# Editing a nanobody against HypA

The target is HypA from Pseudomonadota, a nickel metallochaperone involved in hydrogenase maturation. The site combines a helical surface, a neighbouring loop and part of the C-terminal tail.

Target sequence: MHEQHLMQDVMRQIESVASREQAGEILRVRVWLGALSHFSAASFTEHFRRLAAGSCMQNASLELTKSEDIHHPDAQGVIIESIDVSPPVAGREDTKMTCSRSREC

Starting nanobody: QVQLQESGGGLVQAGGSLRLSCAASGIDVSSYASAWYRQTPGKQRERIAIIGKFGGTAYVDSVKGRFTISRDDAKNTMYLQMNSLIPEDTAVYYCNLYRYDDDDDEDFWGRGTQVTVSS

The predicted pose of the binder on its target:
Amino acid sequence: MHEQHLMQDVMRQIESVASREQAGEILRVRVWLGALSHFSAASFTEHFRRLAAGSCMQNASLELTKSEDIHHPDAQGVIIESIDVSPPVAGREDTKMTCSRSREC
Amino acid sequence: QVQLQESGGGLVQAGGSLRLSCAASGIDVSSYASAWYRQTPGKQRERIAIIGKFGGTAYVDSVKGRFTISRDDAKNTMYLQMNSLIPEDTAVYYCNLYRYDDDDDEDFWGRGTQVTVSS
Repeated sequence: MHEQHLMQDVMRQIESVASREQAGEILRVRVWLGALSHFSAASFTEHFRRLAAGSCMQNASLELTKSEDIHHPDAQGVIIESIDVSPPVAGREDTKMTCSRSREC
Repeated sequence: QVQLQESGGGLVQAGGSLRLSCAASGIDVSSYASAWYRQTPGKQRERIAIIGKFGGTAYVDSVKGRFTISRDDAKNTMYLQMNSLIPEDTAVYYCNLYRYDDDDDEDFWGRGTQVTVSS
């Protein structure tokens, strides 16, 4: 499986959770990395941080576990173990939204 | 300069369908979360559908299964397919592009397009 496609799928899944929970940001993501996956903890972190820039995941803490079990049924992939999100927000009516709208005017 | 232009609104019979489009210029929609909001007079604007930078979607319960948000990065355009419309869907619909920034979030809005669903 191509490394970029797997990473994009992970990011998309995290986004969907944040959107469903109406969270302002992702606080923590825990990911299990299969022994035969193409990711080390370092390489996953590098890709995650690059892609997370400018998103709800930008400041998320990342907790990774790299498996050594080549016989695990999911050894070739990754598993999102948990996602911690900020409390729900009632839309984006804060000062930052007002600033952006004023600039458009 | 960023410009968002909605189209596809209008008058439709209950049970009908409409497809709203939001064409962007001066900005690359693929770098943003794309959303549709709607507003009726005297009420707050409500986010009804969102598609994130990576394609993750969410909908409010009142439109789930009837509305579909999508994005065509090559055309720099987002869409809202609206099926099985009911009179309660009557509102001004706005497209929105949003991107988080530690200092000053980027938040762009269209002018809105009226959708009217007759019974």

Every structure and outcome here is a computed prediction, with no experimental measurement behind it. Numbering runs sequentially along each chain rather than following an antibody scheme.

Initially, the nanobody's CDR2 loop lies against the target's helix around Glu15. Its CDR3 reaches the target's loop around Gln58 and the tail from Arg92 to Met97. Each design is compared with the baseline, the best design so far. Edited residues always belong to the nanobody, and the residues they touch to the target.

## G56L and A58M

Problem: What happens when two small CDR2 residues become larger and hydrophobic?

Solution: Predicted binding is weaker. In the baseline, Gly56 hydrogen-bonds through its backbone to Glu15, and Ala58 rests against Ser19 and Arg20. The model cannot place the variant reliably, perhaps because the added bulk crowds the helix.

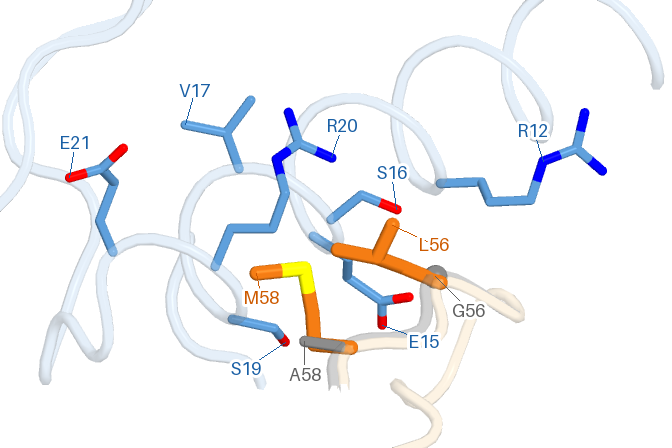
G56L and A58M are overlaid on the earlier pose near target Glu15, Ser19 and Arg20, with old side chains gray, new ones orange and target residues blue. Here and below, any dashes link polar atoms that lie close in one sampled model; the text goes by what most predictions agree on, which may be fewer bonds.

## N96V and Y100L

Problem: How does CDR3 respond to two aliphatic replacements?

Solution: The design is less likely to bind, by the model, and its placement is uncertain. Asn96 has no consistent contact, but Tyr100 lies against Ser55 and Gln58 and hydrogen-bonds to Asn59. Leucine lacks both ring and hydroxyl, a plausible cost.

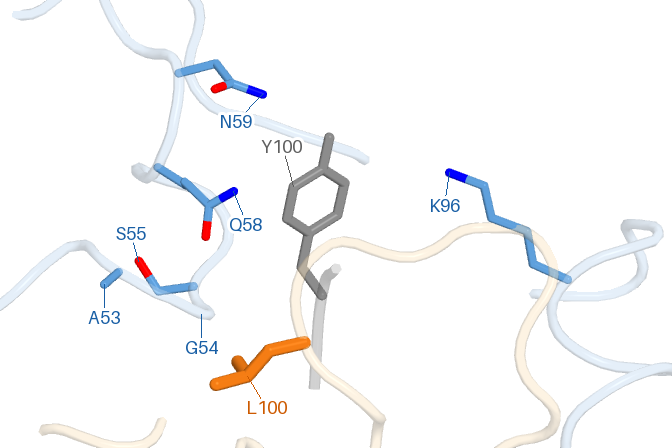
Y100L is overlaid on the earlier pose near target Ser55, Gln58 and Asn59.

## A58D and D105N

Problem: What follows from adding an acid to CDR2 and neutralizing one in CDR3?

Solution: The result is a predicted loss. Ala58 sits by Ser19 and Arg20, and Asp105 touches Lys96. Removing a negative charge beside lysine might hurt, but no dependable pose emerges to show it.

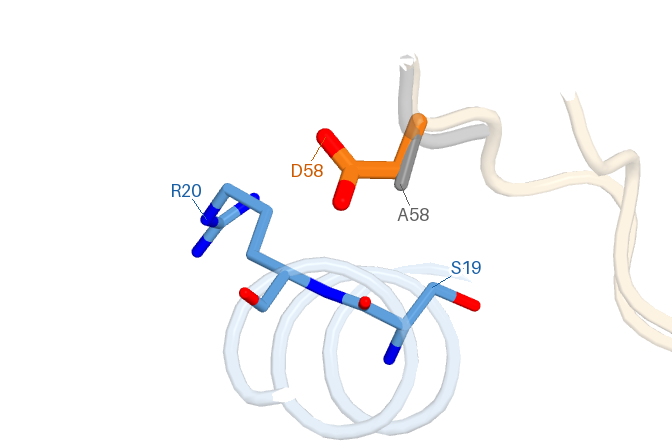
A58D is superimposed on the earlier pose beside target Ser19 and Arg20.

## D103S and D105V

Problem: How does CDR3 fare with two fewer acids?

Solution: This is expected to be a weaker binder, with no settled pose. Asp103 grazes Lys96 and Asp105 lies against it, so the edits may reduce attraction to the target's basic tail.

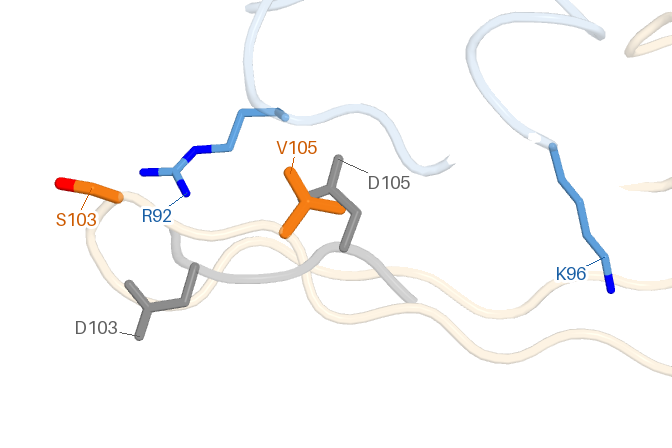
D103S and D105V appear with target Arg92 and Lys96.

## G52Y and F108H

Problem: What do a new ring in CDR2 and a more polar ring in CDR3 do?

Solution: Predicted binding weakens, and the complex is poorly defined. Gly52 just brushes Glu15, while Phe108 has no lasting target contact. Tyrosine may need more room than the glycine leaves.

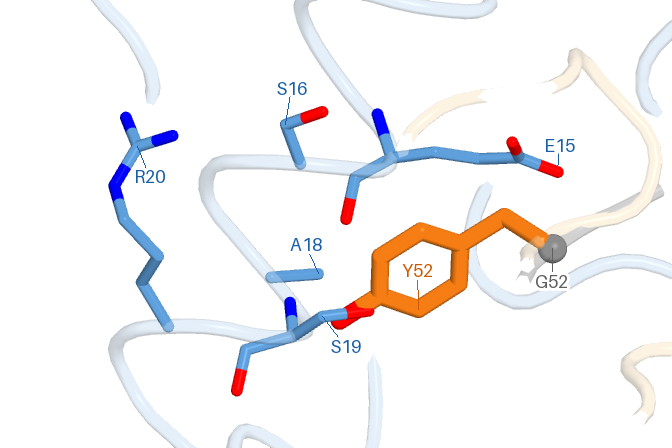
G52Y is mapped onto the earlier pose near target Glu15, Ser16 and Ser19.

## A58Q and Y98Q

Problem: What is the effect of placing glutamine in both CDR2 and CDR3?

Solution: The model rates binding as less likely and finds no convincing arrangement. Ala58 meets Ser19 and Arg20, and Tyr98 leans on Arg92. Glutamine gives up an aromatic face that suits arginine, though either edit could be responsible.

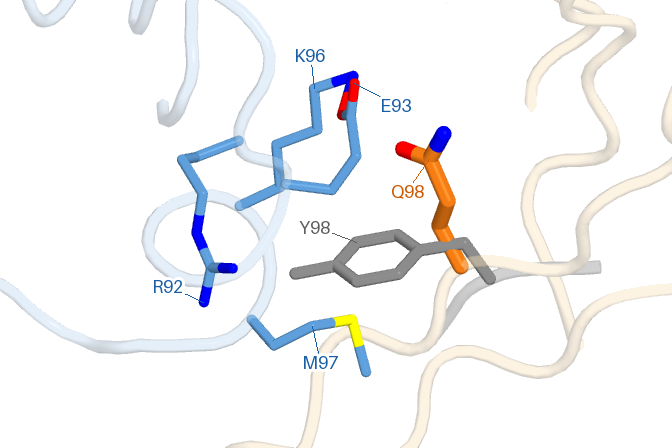
Y98Q is shown with target Arg92, Glu93, Lys96 and Met97.

## G56K and F108V

Problem: How do a lysine in CDR2 and a smaller hydrophobe in CDR3 fare?

Solution: They bring a predicted loss, with the pose unresolved. Phe108 has no regular contact to lose, whereas Gly56 bonds to Glu15. Lysine could pair with that acid, but might also be repelled by the target's nearby Arg12.

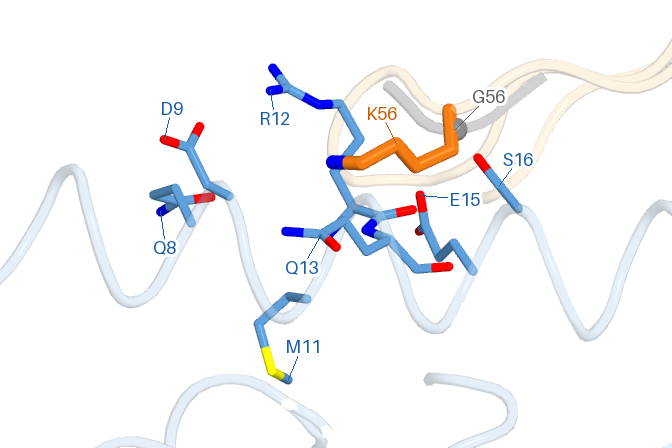
G56K is overlaid on the earlier pose near target Arg12, Glu15 and Ser16.

## K53N and G55Y

Problem: What happens when CDR2 trades a lysine for asparagine and a glycine for tyrosine?

Solution: A weaker binder is expected, and its position is unclear. Lys53 and Gly55 both offer backbone hydrogen bonds to Glu15, and Lys53 also reaches the backbone of Ala53. Asparagine may be too short for that reach, and tyrosine may distort the loop.

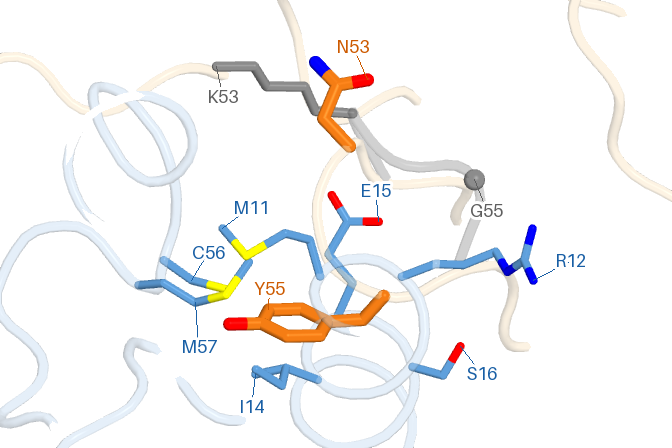
K53N and G55Y are superimposed on the earlier pose near target Arg12, Glu15 and Met57.

## F54Q and D104W

Problem: What comes of removing a CDR2 ring and adding one to CDR3?

Solution: Binding is predicted to be weaker, with no trustworthy pose. Phe54 nestles among Met11, Arg12, Glu15, Leu51 and Met57, while Asp104 makes no persistent contact. Polar glutamine is probably a poor filler for this partly hydrophobic patch.

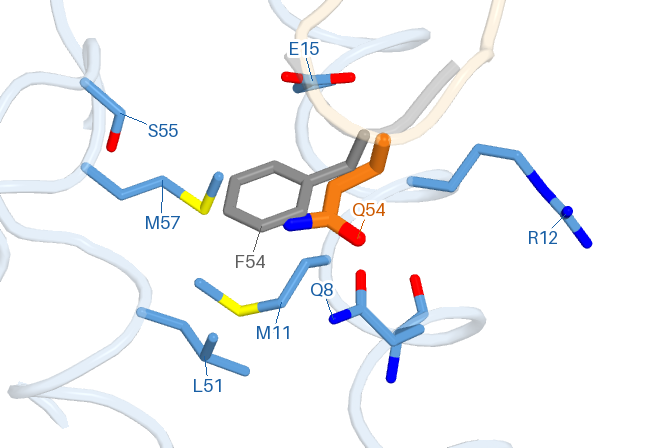
F54Q is mapped onto the earlier pose among target Met11, Arg12, Glu15, Leu51 and Met57.

## A58D and Y98R

Problem: How does an acid in CDR2 combine with an arginine in CDR3?

Solution: Predicted binding is stronger, and both edits enter the baseline. The pose shifts, with Asp58 keeping alanine's contacts to Ser19 and Arg20, where a negative charge should be welcome. Arg98 exchanges tyrosine's contact with Arg92 for a hydrogen bond to the Thr95 backbone. The nanobody's Thr57 gains a backbone bond to Ser16. A58D accompanied a predicted loss when paired with D105N, so its partner evidently matters.

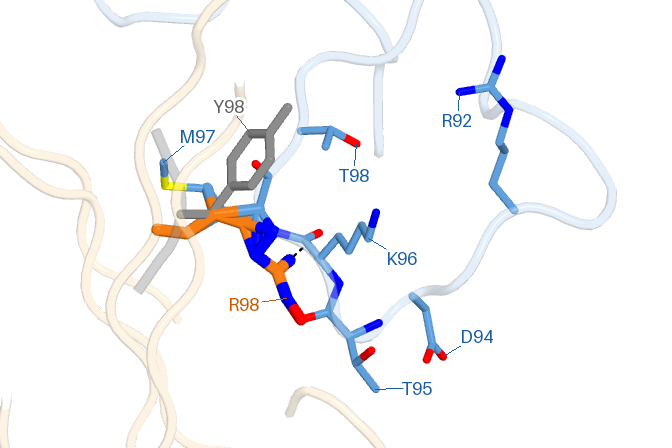
Y98R is shown with target Arg92, Thr95 and Lys96.

## G55N and D104G

Problem: What results when CDR2 loses a glycine and CDR3 acquires one?

Solution: The result is a predicted gain, and both edits are carried forward. Asn55 keeps the backbone bond to Glu15, and position 104 still has no stable contact. As the pose moves, nanobody Lys53 loses its bond to Ala53, Phe54 its bond to Arg12, and Tyr100 its contact with Gln58. These contacts do not explain the gain.

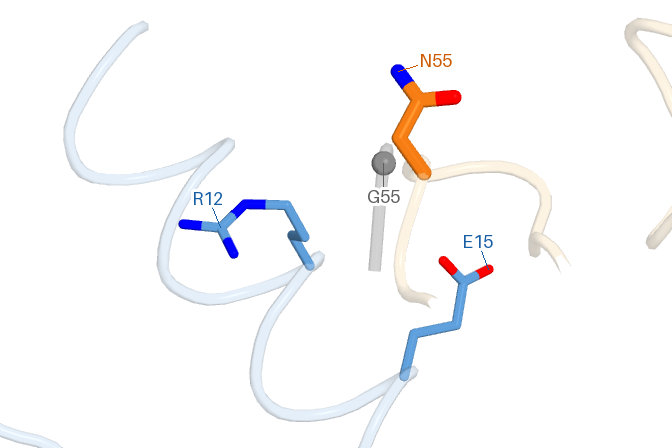
G55N appears beside target Arg12 and Glu15.

## G52V and D102E

Problem: What do a branched residue in CDR2 and a longer acid in CDR3 change?

Solution: Predicted binding is much weaker, and the model cannot settle on a pose. Gly52 skims Glu15, and Asp102 hydrogen-bonds to Gln58. With tyrosine also faring poorly, position 52 may need to stay tiny, though neither replacement is tested alone.

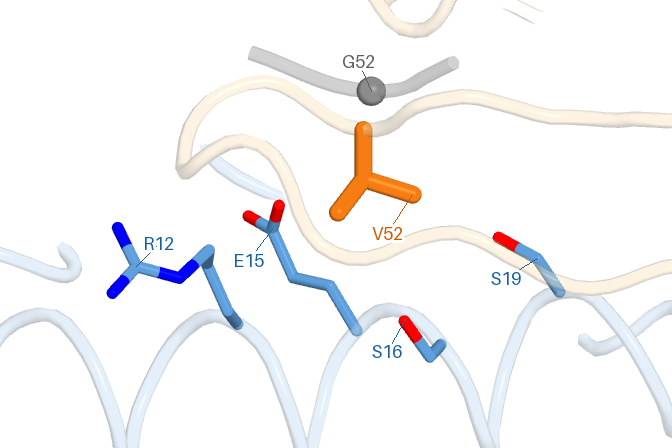
G52V is shown with target Glu15, Ser16 and Ser19.

## D58A and R98D

Problem: What if CDR2 regains its alanine while a CDR3 charge is reversed?

Solution: A large predicted loss follows. Ala58 still touches Ser19 and Arg20. Baseline Arg98 by now lies against the like-charged Arg92, and in the shifted pose Asp98 forms a salt bridge with it. Nanobody Tyr100 also gains a bond to Glu15. These attractive contacts leave the loss unexplained, although removing the acid beside Arg20 may contribute.

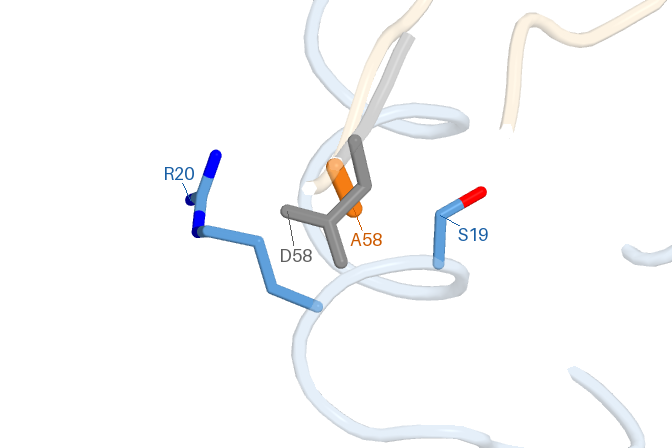
D58A appears beside target Ser19 and Arg20.

## G56L and Y100H

Problem: How does leucine in CDR2 combine with histidine in CDR3?

Solution: The design is far less likely to bind, by the model, and lacks a reliable placement. Gly56 bonds to Glu15, and Tyr100 now covers Gly54, Ser55 and Cys56. Leucine may crowd the helix, while histidine's smaller ring may cover the target loop less well.

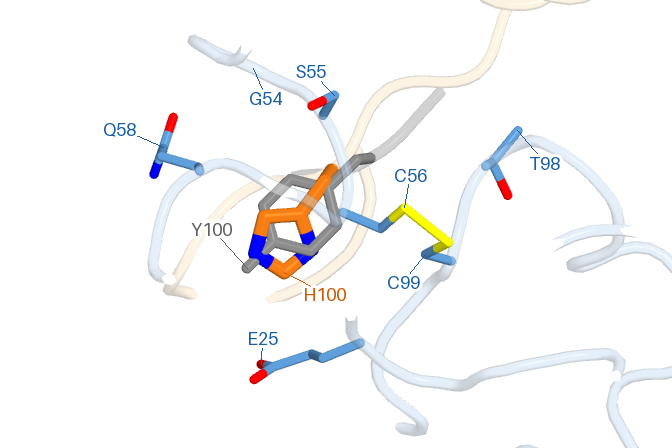
Y100H is shown with target Gly54, Ser55, Cys56 and Gln58.

## N55A and R98E

Problem: What follows from trimming a CDR2 asparagine and making a CDR3 arginine acidic?

Solution: This is expected to be a much weaker binder, with an undetermined pose. Asn55's bond to Glu15 uses backbone that alanine also has, and glutamate should complement Arg92 better than Arg98 does. The old contacts offer no clear explanation.

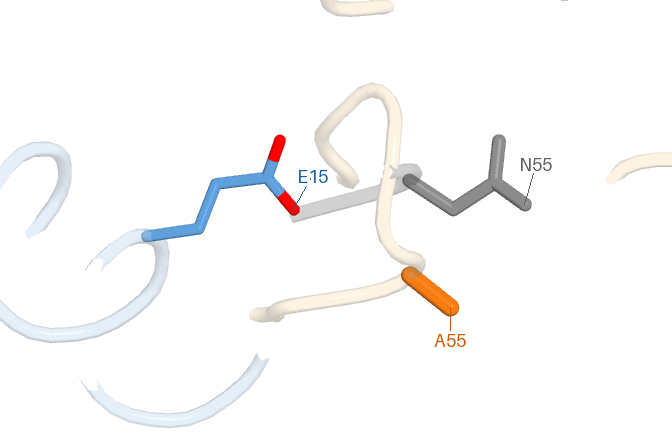
N55A appears beside target Glu15.

## R98L and D103G

Problem: How does CDR3 respond to losing one charge of each sign?

Solution: Predicted binding falls sharply, and no clear pose remains. Leucine removes the like-charge pairing with Arg92, and Asp103 has no steady partner. Every replacement of Arg98 accompanies a large predicted loss, suggesting a role that charge matching misses.

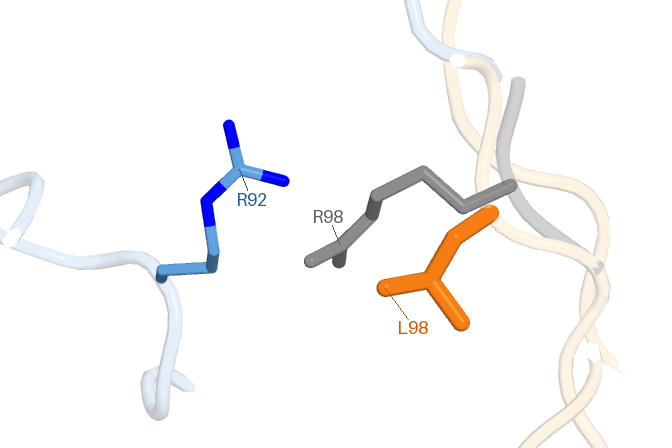
R98L is overlaid on the earlier pose beside target Arg92.

## Y100F and D107N

Problem: What is the effect of removing a hydroxyl and a charge from CDR3?

Solution: The model predicts weaker binding. In a shifted pose, Phe100 keeps tyrosine's contacts with Gly54 and Ser55 but exchanges Cys56 for Gln58. Asp107 grazes Thr98 and Cys99, whereas Asn107 grazes Met97. The ring seems sufficient for packing, and the cause of the loss is unclear.

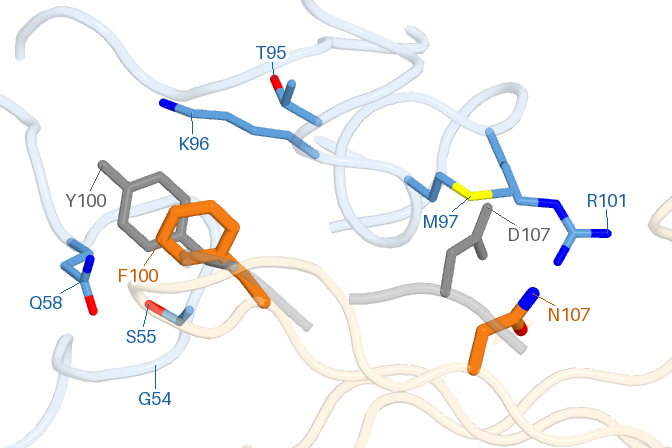
Y100F and D107N are shown with target Gly54, Ser55, Gln58 and Met97.

## G56V and F108V

Problem: How does valine fare in both CDR2 and CDR3?

Solution: The pair gives a predicted loss. Val56 keeps the backbone bond to Glu15 and adds packing against Arg12, Glu15 and Ser16. Val108 loses phenylalanine's faint contact with Thr98 and Cys99.

As the pose shifts, nanobody Tyr32 meets Gly54, and Lys53 bonds to the Leu51 and Ala53 backbones. However, its Arg47, Thr57 and Asp58 lose contacts with Ser19, Ser16 and Arg20, respectively. Valine may fit only by displacing its neighbours from the helix.

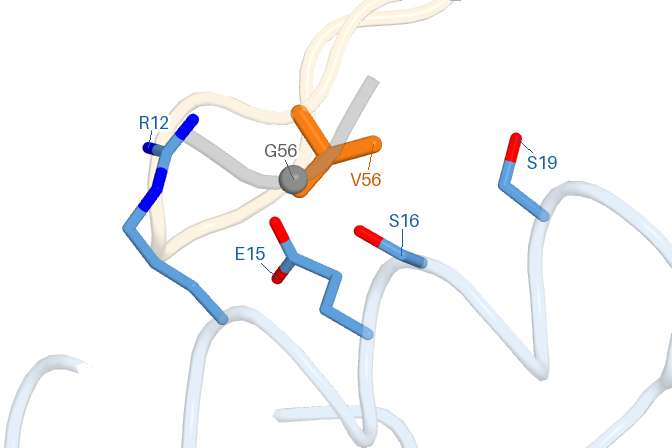
G56V appears with target Arg12, Glu15, Ser16 and Ser19.

## D102K and D105P

Problem: What happens when two CDR3 acids become lysine and proline?

Solution: Predicted binding is much stronger, and both edits are kept. Asp102's hydrogen bond to Gln58 gives way to Lys102's light contact with Gln58 and Asn59. Pro105 gives up aspartate's salt bridge with Arg92, but packs against Val89 and Gly91 and hydrogen-bonds through its backbone to Arg92, including backbone to backbone.

In the new pose, nanobody Tyr32 meets Gly54, and Lys53 bonds to the Leu51 and Ala53 backbones. Its Asn55 and Gly56 release Glu15, and Thr57 releases Ser16. Proline may stiffen CDR3 into a shape that fits the tail, although its effect cannot be separated from lysine's.

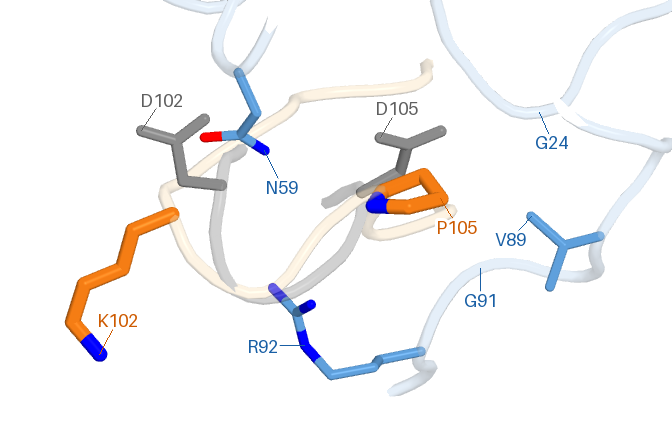
D102K and D105P are shown near target Asn59, Val89, Gly91 and Arg92, with the old binder overlaid on the new pose.

## The resulting nanobody

The best design overall carries G55N, A58D, Y98R, D102K, D104G and D105P. It is expected to bind much more strongly than the starting nanobody, and its interface is modelled with confidence.

Final sequence: QVQLQESGGGLVQAGGSLRLSCAASGIDVSSYASAWYRQTPGKQRERIAIIGKFNGTDYVDSVKGRFTISRDDAKNTMYLQMNSLIPEDTAVYYCNLRRYDKDGPEDFWGRGTQVTVSS

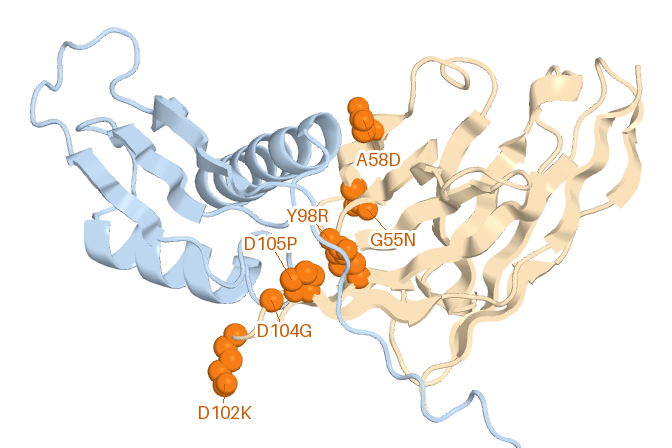
The whole final complex shows the target in pale blue, the nanobody in pale orange and side chains that differ from the start as orange spheres.

## What HypA wants from a binder

On the helical surface, the predictions favor aromatic Phe54 against the target's Met11, Leu51 and Met57. Beside it, long, basic Lys53 reaches target backbone, and both residues offer backbone bonds to Glu15. Short, acidic Asp58 suits the target's Ser19 and Arg20, with framework Arg47 also bonding to Ser19.

At the target's loop, they favor Tyr100, whose ring covers Gly54 through Cys56 and whose hydroxyl can bond to the Gly24 backbone.

Along the tail, they favor a CDR3 shaped around the target's Arg92. The nanobody's Asp101 supplies a salt bridge, while Asp103, Gly104, Pro105 and Asp107 supply backbone bonds. Its Arg98 bonds to the Val89 backbone, and framework Trp109 engages Glu93.

The predictions discourage enlarging the nanobody's Gly52 or Gly56, replacing its Phe54, Arg98 or Tyr100, and choosing edits by charge pairing alone. Because all edits come in pairs, these single-position preferences remain inferences.